Editing a minibinder against a predicted PIN-domain nucleic acid-binding protein

Target sequence: MRLMIDTNIVLDVLLEREPFYTNSKAVLDLCEGRKINGFISASTATDIFYLVRKSLQSTDEAYKALGNILNIVKILTVTNDDVNSAFVQRAHDFEDCLLATCAKSNKCDGIVTRNKKDFLSFGVTLYSPEEIVGLIT

Starting binder sequence: QPPPPSQWTPIDRFRARNAEKLAAVLLADAASDNPGESAFETRKERRRRPPQSDAELREERRRQARRILERWANQ

The predicted pose of the binder on its target:
């Protein structure tokens, strides 16, 4: 399975955020073990970097945190066609529309998110972390 | 109980190395005039969060800081 992993799932694991940590960690463990081919967006990568750099006042720690995540997941390719396709849809949340568009163009089987409602209108299969863990194990 | 250091993943090592600073940031968020803003969440995550009182947010930040220190700082 090829799955896009929503930003908050990655941050749950990096920062051990309860009550979400256990299921979010199980998703990333499946990615690391290659039971899932996991992907994040470029915006997720930048969110991780700048959140860590600002919080820890350390560029080095930001690169270490991001590097750890990049060992587990790949980055979605974003094309000019992806951006134009998302733009013409005129969705209220352009970022979520673009993420769903990129997931489709990268041939993802779905998106793993704690916020299914934010992606409902984009024609992509949605999984909670718990659902993916139950499906694969 | 955290795993023993010989079993730490790279992300476990990141948390252990930074435990005191991460906790200090969370405690600063809890003490701030704007507890709805946190260095531990993205702006998008803040917008997605259900409404919470300032008191609930402050306690959540303090609870997270305590957990990080108890689990990782004394390794």
């Amino acid at each position: 399975m090829r799955l896009m992993i929503d930003t908050n799932i990655v941050l749950d694991v990096l920062l051990e955020r309860e009550p979400f940590y256990t299921n979010s960690k199980a998703v990333l463990d499946l990615c690391e073990g290659r039971k899932i081919n996991g992907f994040i967006s470029a915006s997720t990568a930048t969110d991780i970097f700048y959140l860590v750099r600002k919080s820890l006042q350390s560029t080095d720690e930001a690169y270490k945190a991001l590097g750890n995540i990049l060992n587990i997941v790949k980055i979605l390719t974003v094309t000019n066609d992806d951006v134009n396709s998302a733009f013409v849809q005129r969705a209220h949340d352009f970022e979520d529309c673009l993420l769903a568009t990129c997931a489709k163009s990268n041939k993802c089987d779905g998106i793993v998110t704690r916020n299914k409602k934010d992606f409902l209108s984009f024609g992509v299969t949605l999984y909670s972390p718990e659902e993916i863990v139950g499906l694969i194990t | 109980q955290p795993p023993p250091p010989s079993q730490w993943t790279p992300i476990d090592r990141f948390r252990a190395r930074n435990a005191e600073k991460l906790a200090a940031v969370l405690l600063a968020d809890a003490a701030s005039d704007n507890p709805g803003e946190s260095a531990f969440e993205t702006r998008k995550e803040r917008r997605r969060r259900p409404p919470q009182s300032d008191a609930e947010l402050r306690e959540e930040r303090r609870r997270q800081a305590r957990r990080i220190l108890e689990r990782w700082a004394n390794q």

All structures and outcomes here are model predictions, not experimental measurements.

1. Is the Ile11Arg + Val25Ser + Lys44His variant predicted to bind more strongly than the starting design? In binder helix 1, Ile11 touches target Leu14 and Val25 touches target Ser55. In helix 2, Lys44 forms salt bridges with target Asp93, Glu95 and Asp96. Result: No, it appears to bind much more weakly. No reliable binding arrangement emerges. Mostly uncharged histidine probably suits the acidic cluster poorly, though any of the edits could contribute.

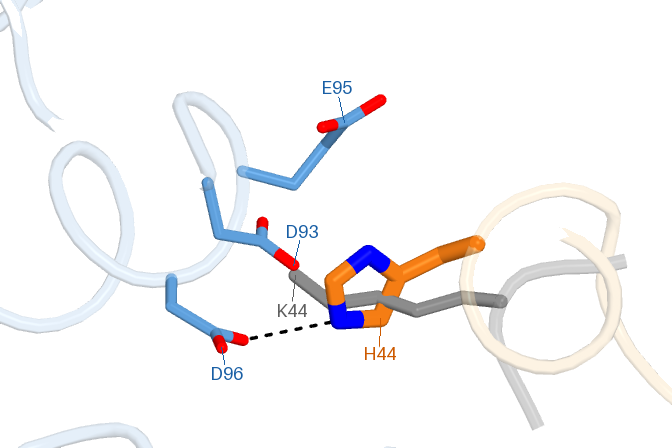
Lys44His beside target Asp93, Glu95 and Asp96, with the old side chain gray, the new one orange and target residues blue. These views use one predicted model apiece and draw its polar contacts as dashes; the text goes by what most predictions agree on, which may be fewer bonds.

2. Does Glu45Trp + Arg67Tyr + Ile68Trp weaken the predicted interaction? Binder Glu45, in helix 2, touches target Asn8 and pairs with target Arg17. In helix 3, Arg67 rests against target Glu18 and Ile68 grazes target Leu15. Result: Yes, greatly. The binder cannot be placed with confidence, perhaps because three bulky aromatics are hard to accommodate.

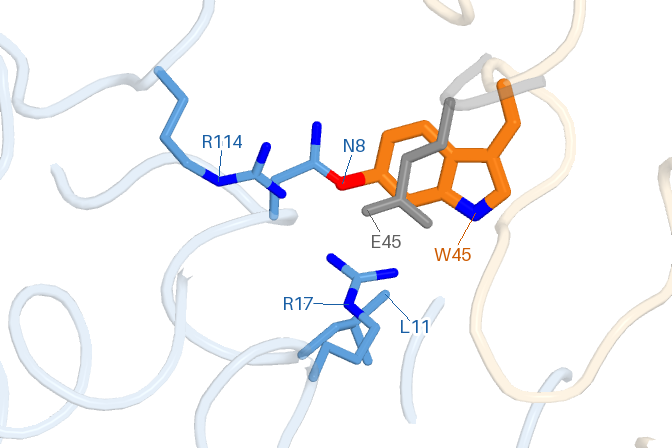
Glu45Trp with target Asn8, Arg17 and Arg114.

3. Does Phe14Thr + Thr42Ile improve predicted binding? Binder Phe14, in helix 1, sits against target Leu14, Val52, Leu56 and Ala65, while loop residue Thr42 touches target Asp47. Result: No, it makes it much worse. Thr14 hydrogen-bonds to target Asn68, and Ile42 meets target Leu51. Binder Ile11 and Leu22 also lose contacts, suggesting that helix 1 gives up useful hydrophobic packing.

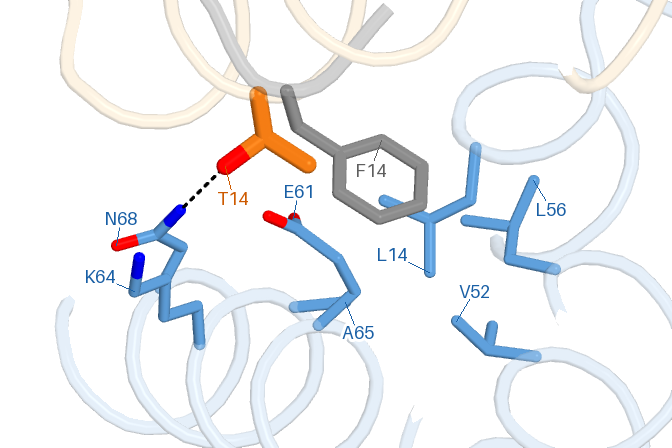
Phe14Thr with target Leu14, Val52, Leu56, Ala65 and Asn68.

4. Is Ile11Tyr + Phe14Trp predicted to strengthen binding? Both original binder residues touch the hydrophobic patch around target Leu14. Result: No, the variant appears to bind more weakly. Tyr11 reaches target Asn68, Ile69 and Ile72, while Trp14 keeps the patch and hydrogen-bonds to target Glu61. These added contacts do not explain the decline.

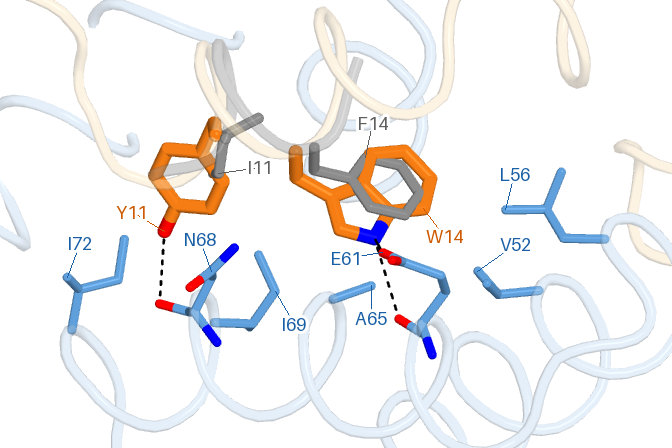
Ile11Tyr + Phe14Trp with target Leu56, Glu61, Asn68 and Ile72.

5. Does Phe14Asn + Arg15Leu + Glu45Trp weaken the modelled interaction? Binder Phe14 covers the hydrophobic patch, and neighboring Arg15 hydrogen-bonds to target Tyr21 and the backbone of target Val13 and Leu14. Binder Glu45 pairs with target Arg17. Result: Yes, it does. Asn14 scarcely reaches the target, Leu15 touches target Leu14 and Glu16, and Trp45 lies against target Asn8, Arg17, Phe20 and Arg114. The new packing may not repay the lost ring contacts and polar bonds.

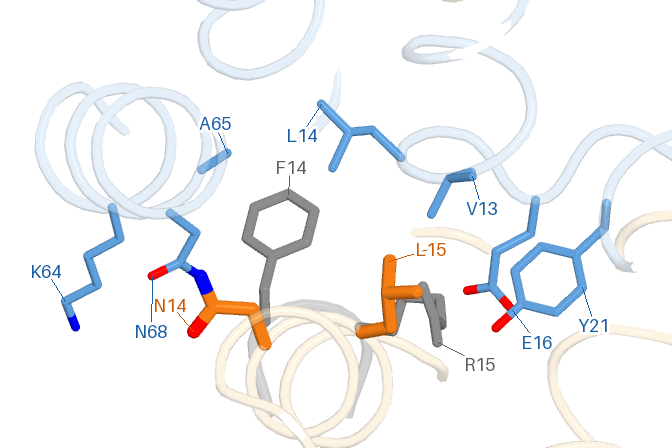
Phe14Asn + Arg15Leu with target Val13, Leu14, Glu16, Tyr21 and Ala65.

6. Does Thr42Lys + Trp72Arg improve predicted binding? Binder Thr42 touches target Asp47, and Trp72, in helix 3, hydrogen-bonds to target Glu16. Result: No, it becomes far worse. No dependable pose is found, so placing positive charges near acidic residues is apparently not enough.

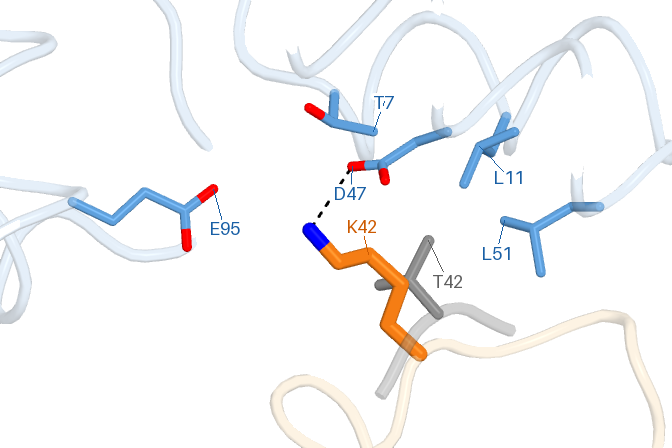
Thr42Lys with target Asp47, Leu51 and Glu95.

7. Is the Phe14Val + Asn18Glu variant expected to bind more strongly? Binder Phe14 occupies the hydrophobic patch, while Asn18, a turn along, touches target Leu56 and hydrogen-bonds to target Glu61. Result: No, it appears far weaker. Its placement is uncertain. Valine may be too short for the patch, and the new glutamate may repel target Glu61.

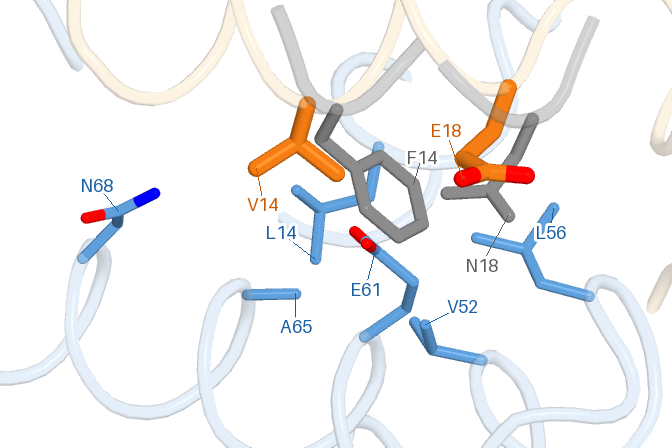
Phe14Val + Asn18Glu with target Leu14, Leu56, Glu61 and Ala65.

8. Does Lys21Arg + Arg48Ser weaken the predicted interaction? Binder Lys21, in helix 1, touches target Leu56. Arg48, in helix 2, forms salt bridges with target Asp6, Asp96 and Asp118. Result: No, it is essentially unaffected, and the starting design remains the running best. Arg21 hydrogen-bonds to the backbone of target Leu56, and Ser48 to target Lys117 and Asp118, possibly offsetting the lost bridges.

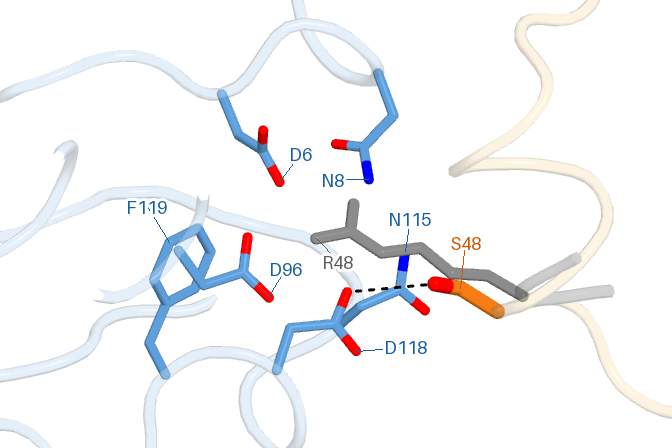
Arg48Ser with target Asp6, Asp96, Asn115 and Asp118.

9. Does Phe14Tyr + Phe40Tyr + Lys44Gly improve computed binding? Binder Phe14 covers the hydrophobic patch, loop residue Phe40 contacts target Leu15 and Arg17, and Lys44 engages the acidic cluster. Result: No, it worsens sharply. Tyr14 shifts toward target Glu61 and Lys64, Tyr40 keeps both neighbors, and Gly44 makes no lasting contact. Losing the lysine's salt bridges is one plausible cause.

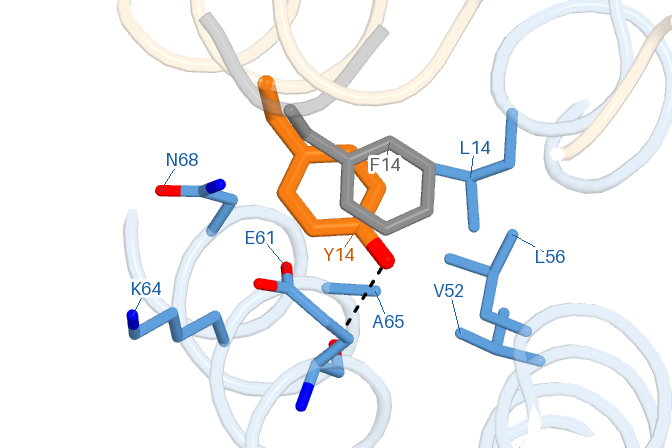
Phe14Tyr with target Leu14, Glu61, Lys64 and Ala65.

10. Is Lys44Arg + Arg48Ala + Gln64Asp predicted to strengthen binding? Binder Lys44 and Arg48 pair with target carboxylates, while Gln64, in helix 3, grazes target Leu15, Glu16 and Arg17. Result: No, the variant appears much weaker. Arg44 bridges to target Asp6, Asp96 and Asp118, but Ala48 and Asp64 make little or no contact. Reduced positive charge may suit these acidic surfaces poorly.

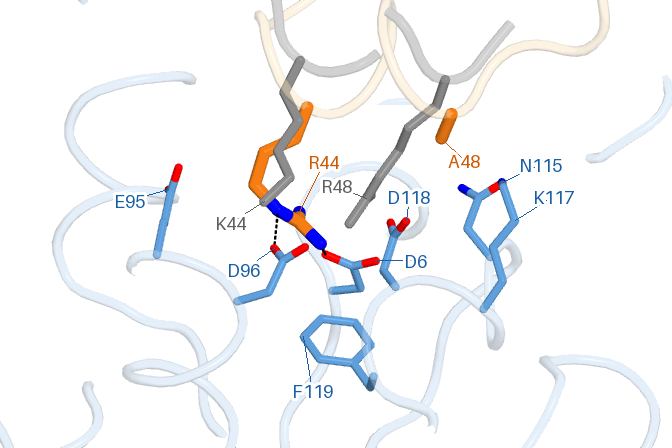
Lys44Arg + Arg48Ala with target Asp6, Glu95, Asp96 and Asp118.

11. Does Ile11Leu + Arg15Val + Arg67Ile weaken the modelled interaction? Binder Ile11 touches target Leu14, Arg15 hydrogen-bonds to target Val13, Leu14 and Tyr21, and Arg67 touches target Glu18. Result: No, it tightens, and this variant becomes the running best. Leu11, Val15 and Ile67 rest against target Val13, Glu16 and Glu18, respectively. Binder Thr9 now meets target Glu32, and binder Asp12 pairs with target Lys25. Helix 1 may be better seated, though no single edit can be credited.

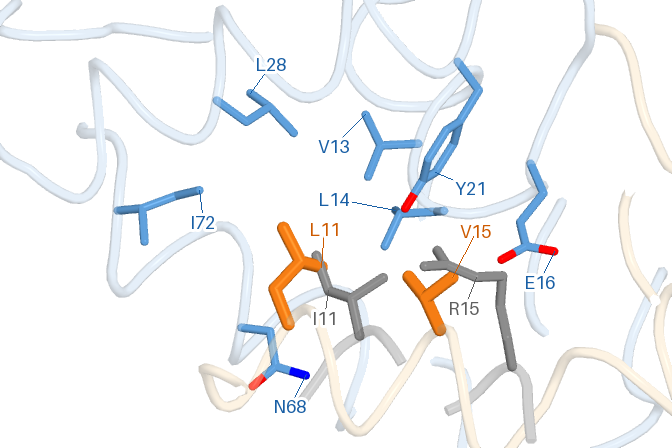
Ile11Leu + Arg15Val with target Val13, Leu14, Glu16 and Tyr21.

12. Does Lys21Arg + Thr42Tyr + Arg71Lys improve predicted binding? In the new running best, Lys21 contacts target Leu56 and Thr42 touches target Asp47. Arg71, in helix 3, bridges to target Glu16 and Glu18. Result: No, it makes it much worse. The complex has no reliable pose. Since variant 8 tolerates Lys21Arg, the bulky tyrosine or the loss of Arg71 is the likelier cause.

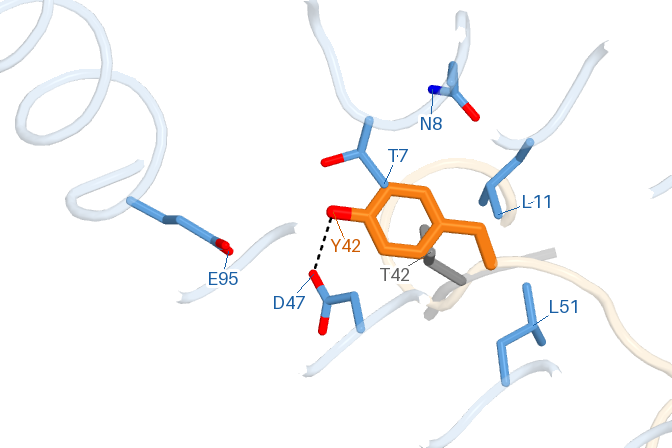
Thr42Tyr with target Leu11, Asp47 and Leu51.

13. Is the Thr9Met + Leu22Arg + Glu41Gly variant predicted to bind more strongly? In the binder's loops, Thr9 touches target Glu32 and Glu41 grazes target Arg17 and Leu51. Leu22, in helix 1, lies against target Leu15 and Leu56. Result: No, it appears far weaker. Arg22 pairs with target Glu16 but leaves target Leu56, while Met9 and Gly41 hardly engage. Binder Asp12 loses its salt bridge, suggesting an unfavorable shift of helix 1.

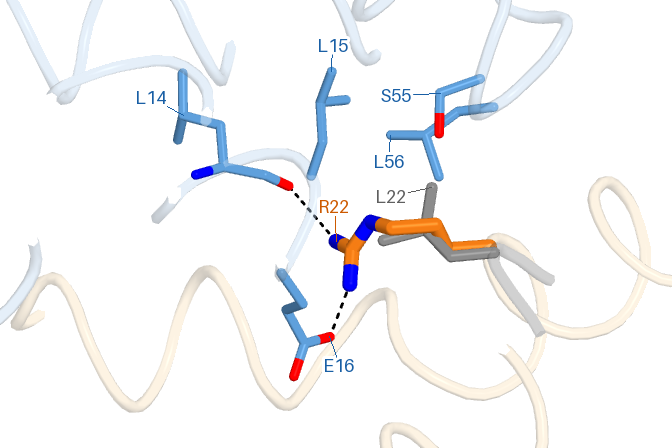
Leu22Arg with target Leu15, Glu16 and Leu56.

14. Does Arg17Glu + Arg48Trp + Arg71Pro weaken the predicted interaction? These binder arginines, one per helix, form salt bridges: Arg17 with target Glu61, Arg48 with target Asp118, and Arg71 with target Glu16 and Glu18. Result: Yes, severely. No trustworthy arrangement emerges. Removing these charge pairs probably hurts, and proline may also disrupt helix 3.

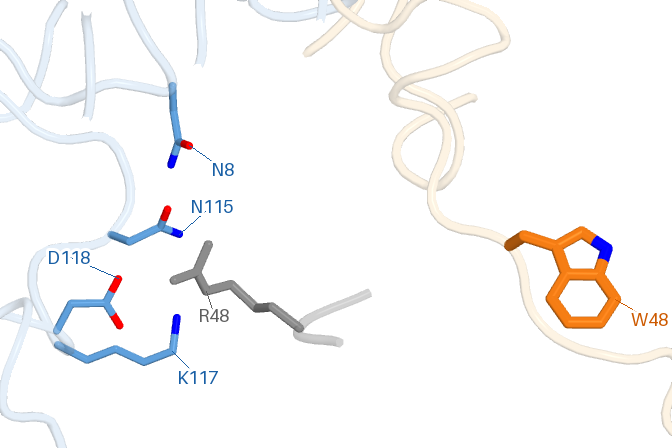
Arg48Trp laid onto the earlier design's pose, with target Asn8, Asn115, Lys117 and Asp118.

15. Does Arg17Tyr + Leu22Val + Ile68Met improve modelled binding? Binder Arg17 pairs with target Glu61, Leu22 touches target Leu15 and Leu56, and Ile68 touches target Glu16. Result: No, it becomes much worse. All three replacements only skim the target. Tyrosine lacks the charge for a salt bridge, and valine probably lacks leucine's reach.

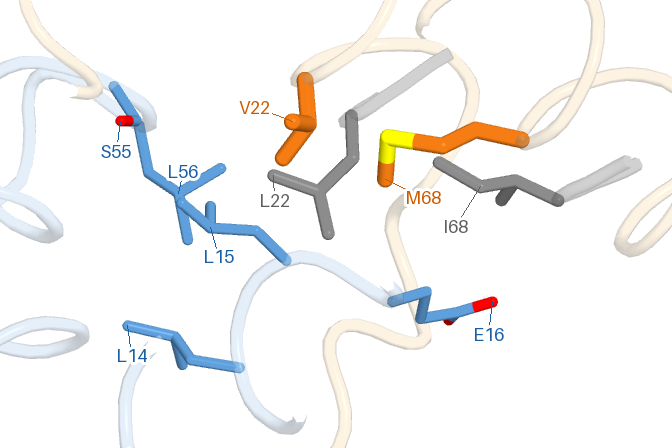
Leu22Val + Ile68Met with target Leu15, Glu16 and Leu56.

16. Is Val15Glu + Lys21Arg + Phe40Leu expected to strengthen binding? Binder Val15 touches target Glu16, Lys21 contacts target Leu56, and Phe40 meets target Leu15, Arg17 and Ser55. Result: No, it appears comparable, so these edits are not kept. Glu15 pairs with target Lys25 but approaches the like charge of target Glu16, effects that may cancel. Arg21 keeps the lysine's contacts, and Leu40 retains target Leu15 and Arg17.

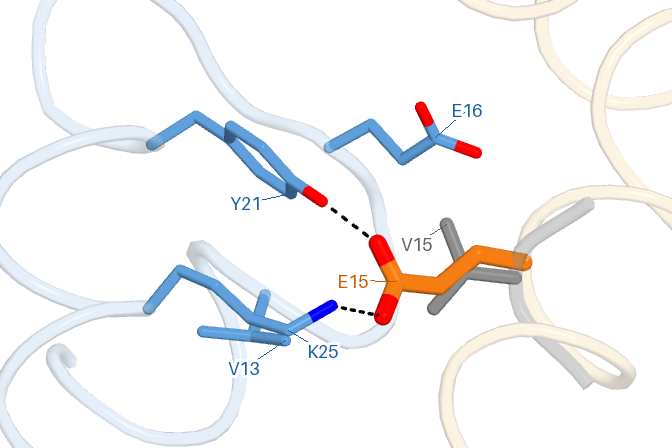
Val15Glu with target Glu16, Tyr21 and Lys25.

17. Does Phe14Leu + Val25Thr weaken the predicted interaction? In the running best, Phe14 touches target Leu14, Glu61, Lys64 and Ala65, while Val25 grazes target Ser55. Result: No, it tightens, giving a new running best. Binder Leu14 settles against target Lys64, Ala65 and Asn68, and Thr25 hydrogen-bonds to the backbone of target Ser55. Binder Thr9 and Pro10 gain hydrogen bonds to target Glu32 and Asn68, respectively. Leucine may seat the helix better while threonine adds a hydroxyl at similar size, but their effects are not separated.

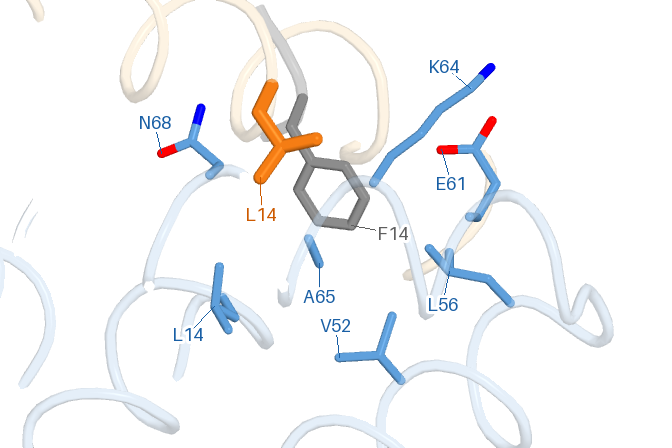
Phe14Leu with target Leu14, Lys64, Ala65 and Asn68.

The overall best is variant 17, which carries Ile11Leu + Phe14Leu + Arg15Val + Val25Thr + Arg67Ile. It is predicted to bind far better than the starting design, with a confidently modelled interface.

Final binder sequence: QPPPPSQWTPLDRLVARNAEKLAATLLADAASDNPGESAFETRKERRRRPPQSDAELREERRRQARIILERWANQ

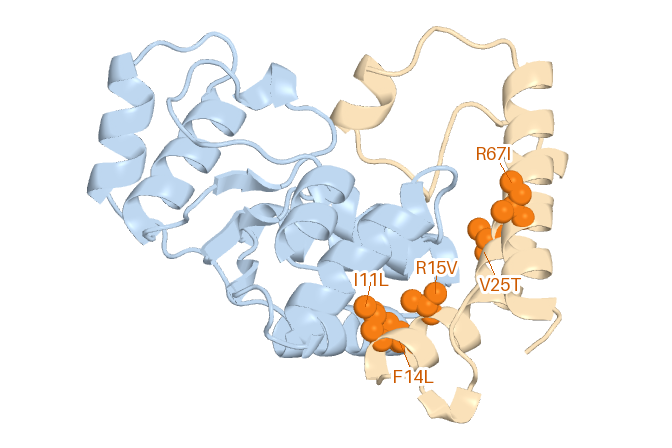
The final complex, with the target pale blue, the binder pale orange and side chains that differ from the start as orange spheres.

The predictions favor a binder helix 1 with medium-sized aliphatic side chains: Leu11 against target Val13, Leu28 and Ile72, Leu14 against target Lys64, Ala65 and Asn68, and Leu22 against target Leu15 and Leu56. Polar contacts flank them, from binder Thr9, Asp12 and Thr25 to target Glu32, Lys25 and Ser55. In the binder's loop, they favor a hydrophobic residue at 40 and a small threonine at 42. The target's acidic surfaces are best met by binder Lys44, near target Asp93, Asp96 and Asp118, and by binder Arg71, near target Glu16 and Glu18, with binder Ile67 and Ile68 packing alongside.

Binder positions 15, 21 and 48 appear to allow some variety. The predictions disfavor small, polar or larger aromatic residues at 14, shorter or charged ones at 22, larger ones at 42, and replacing Lys44 or Arg71. Because every variant combines edits, each of these preferences remains an inference.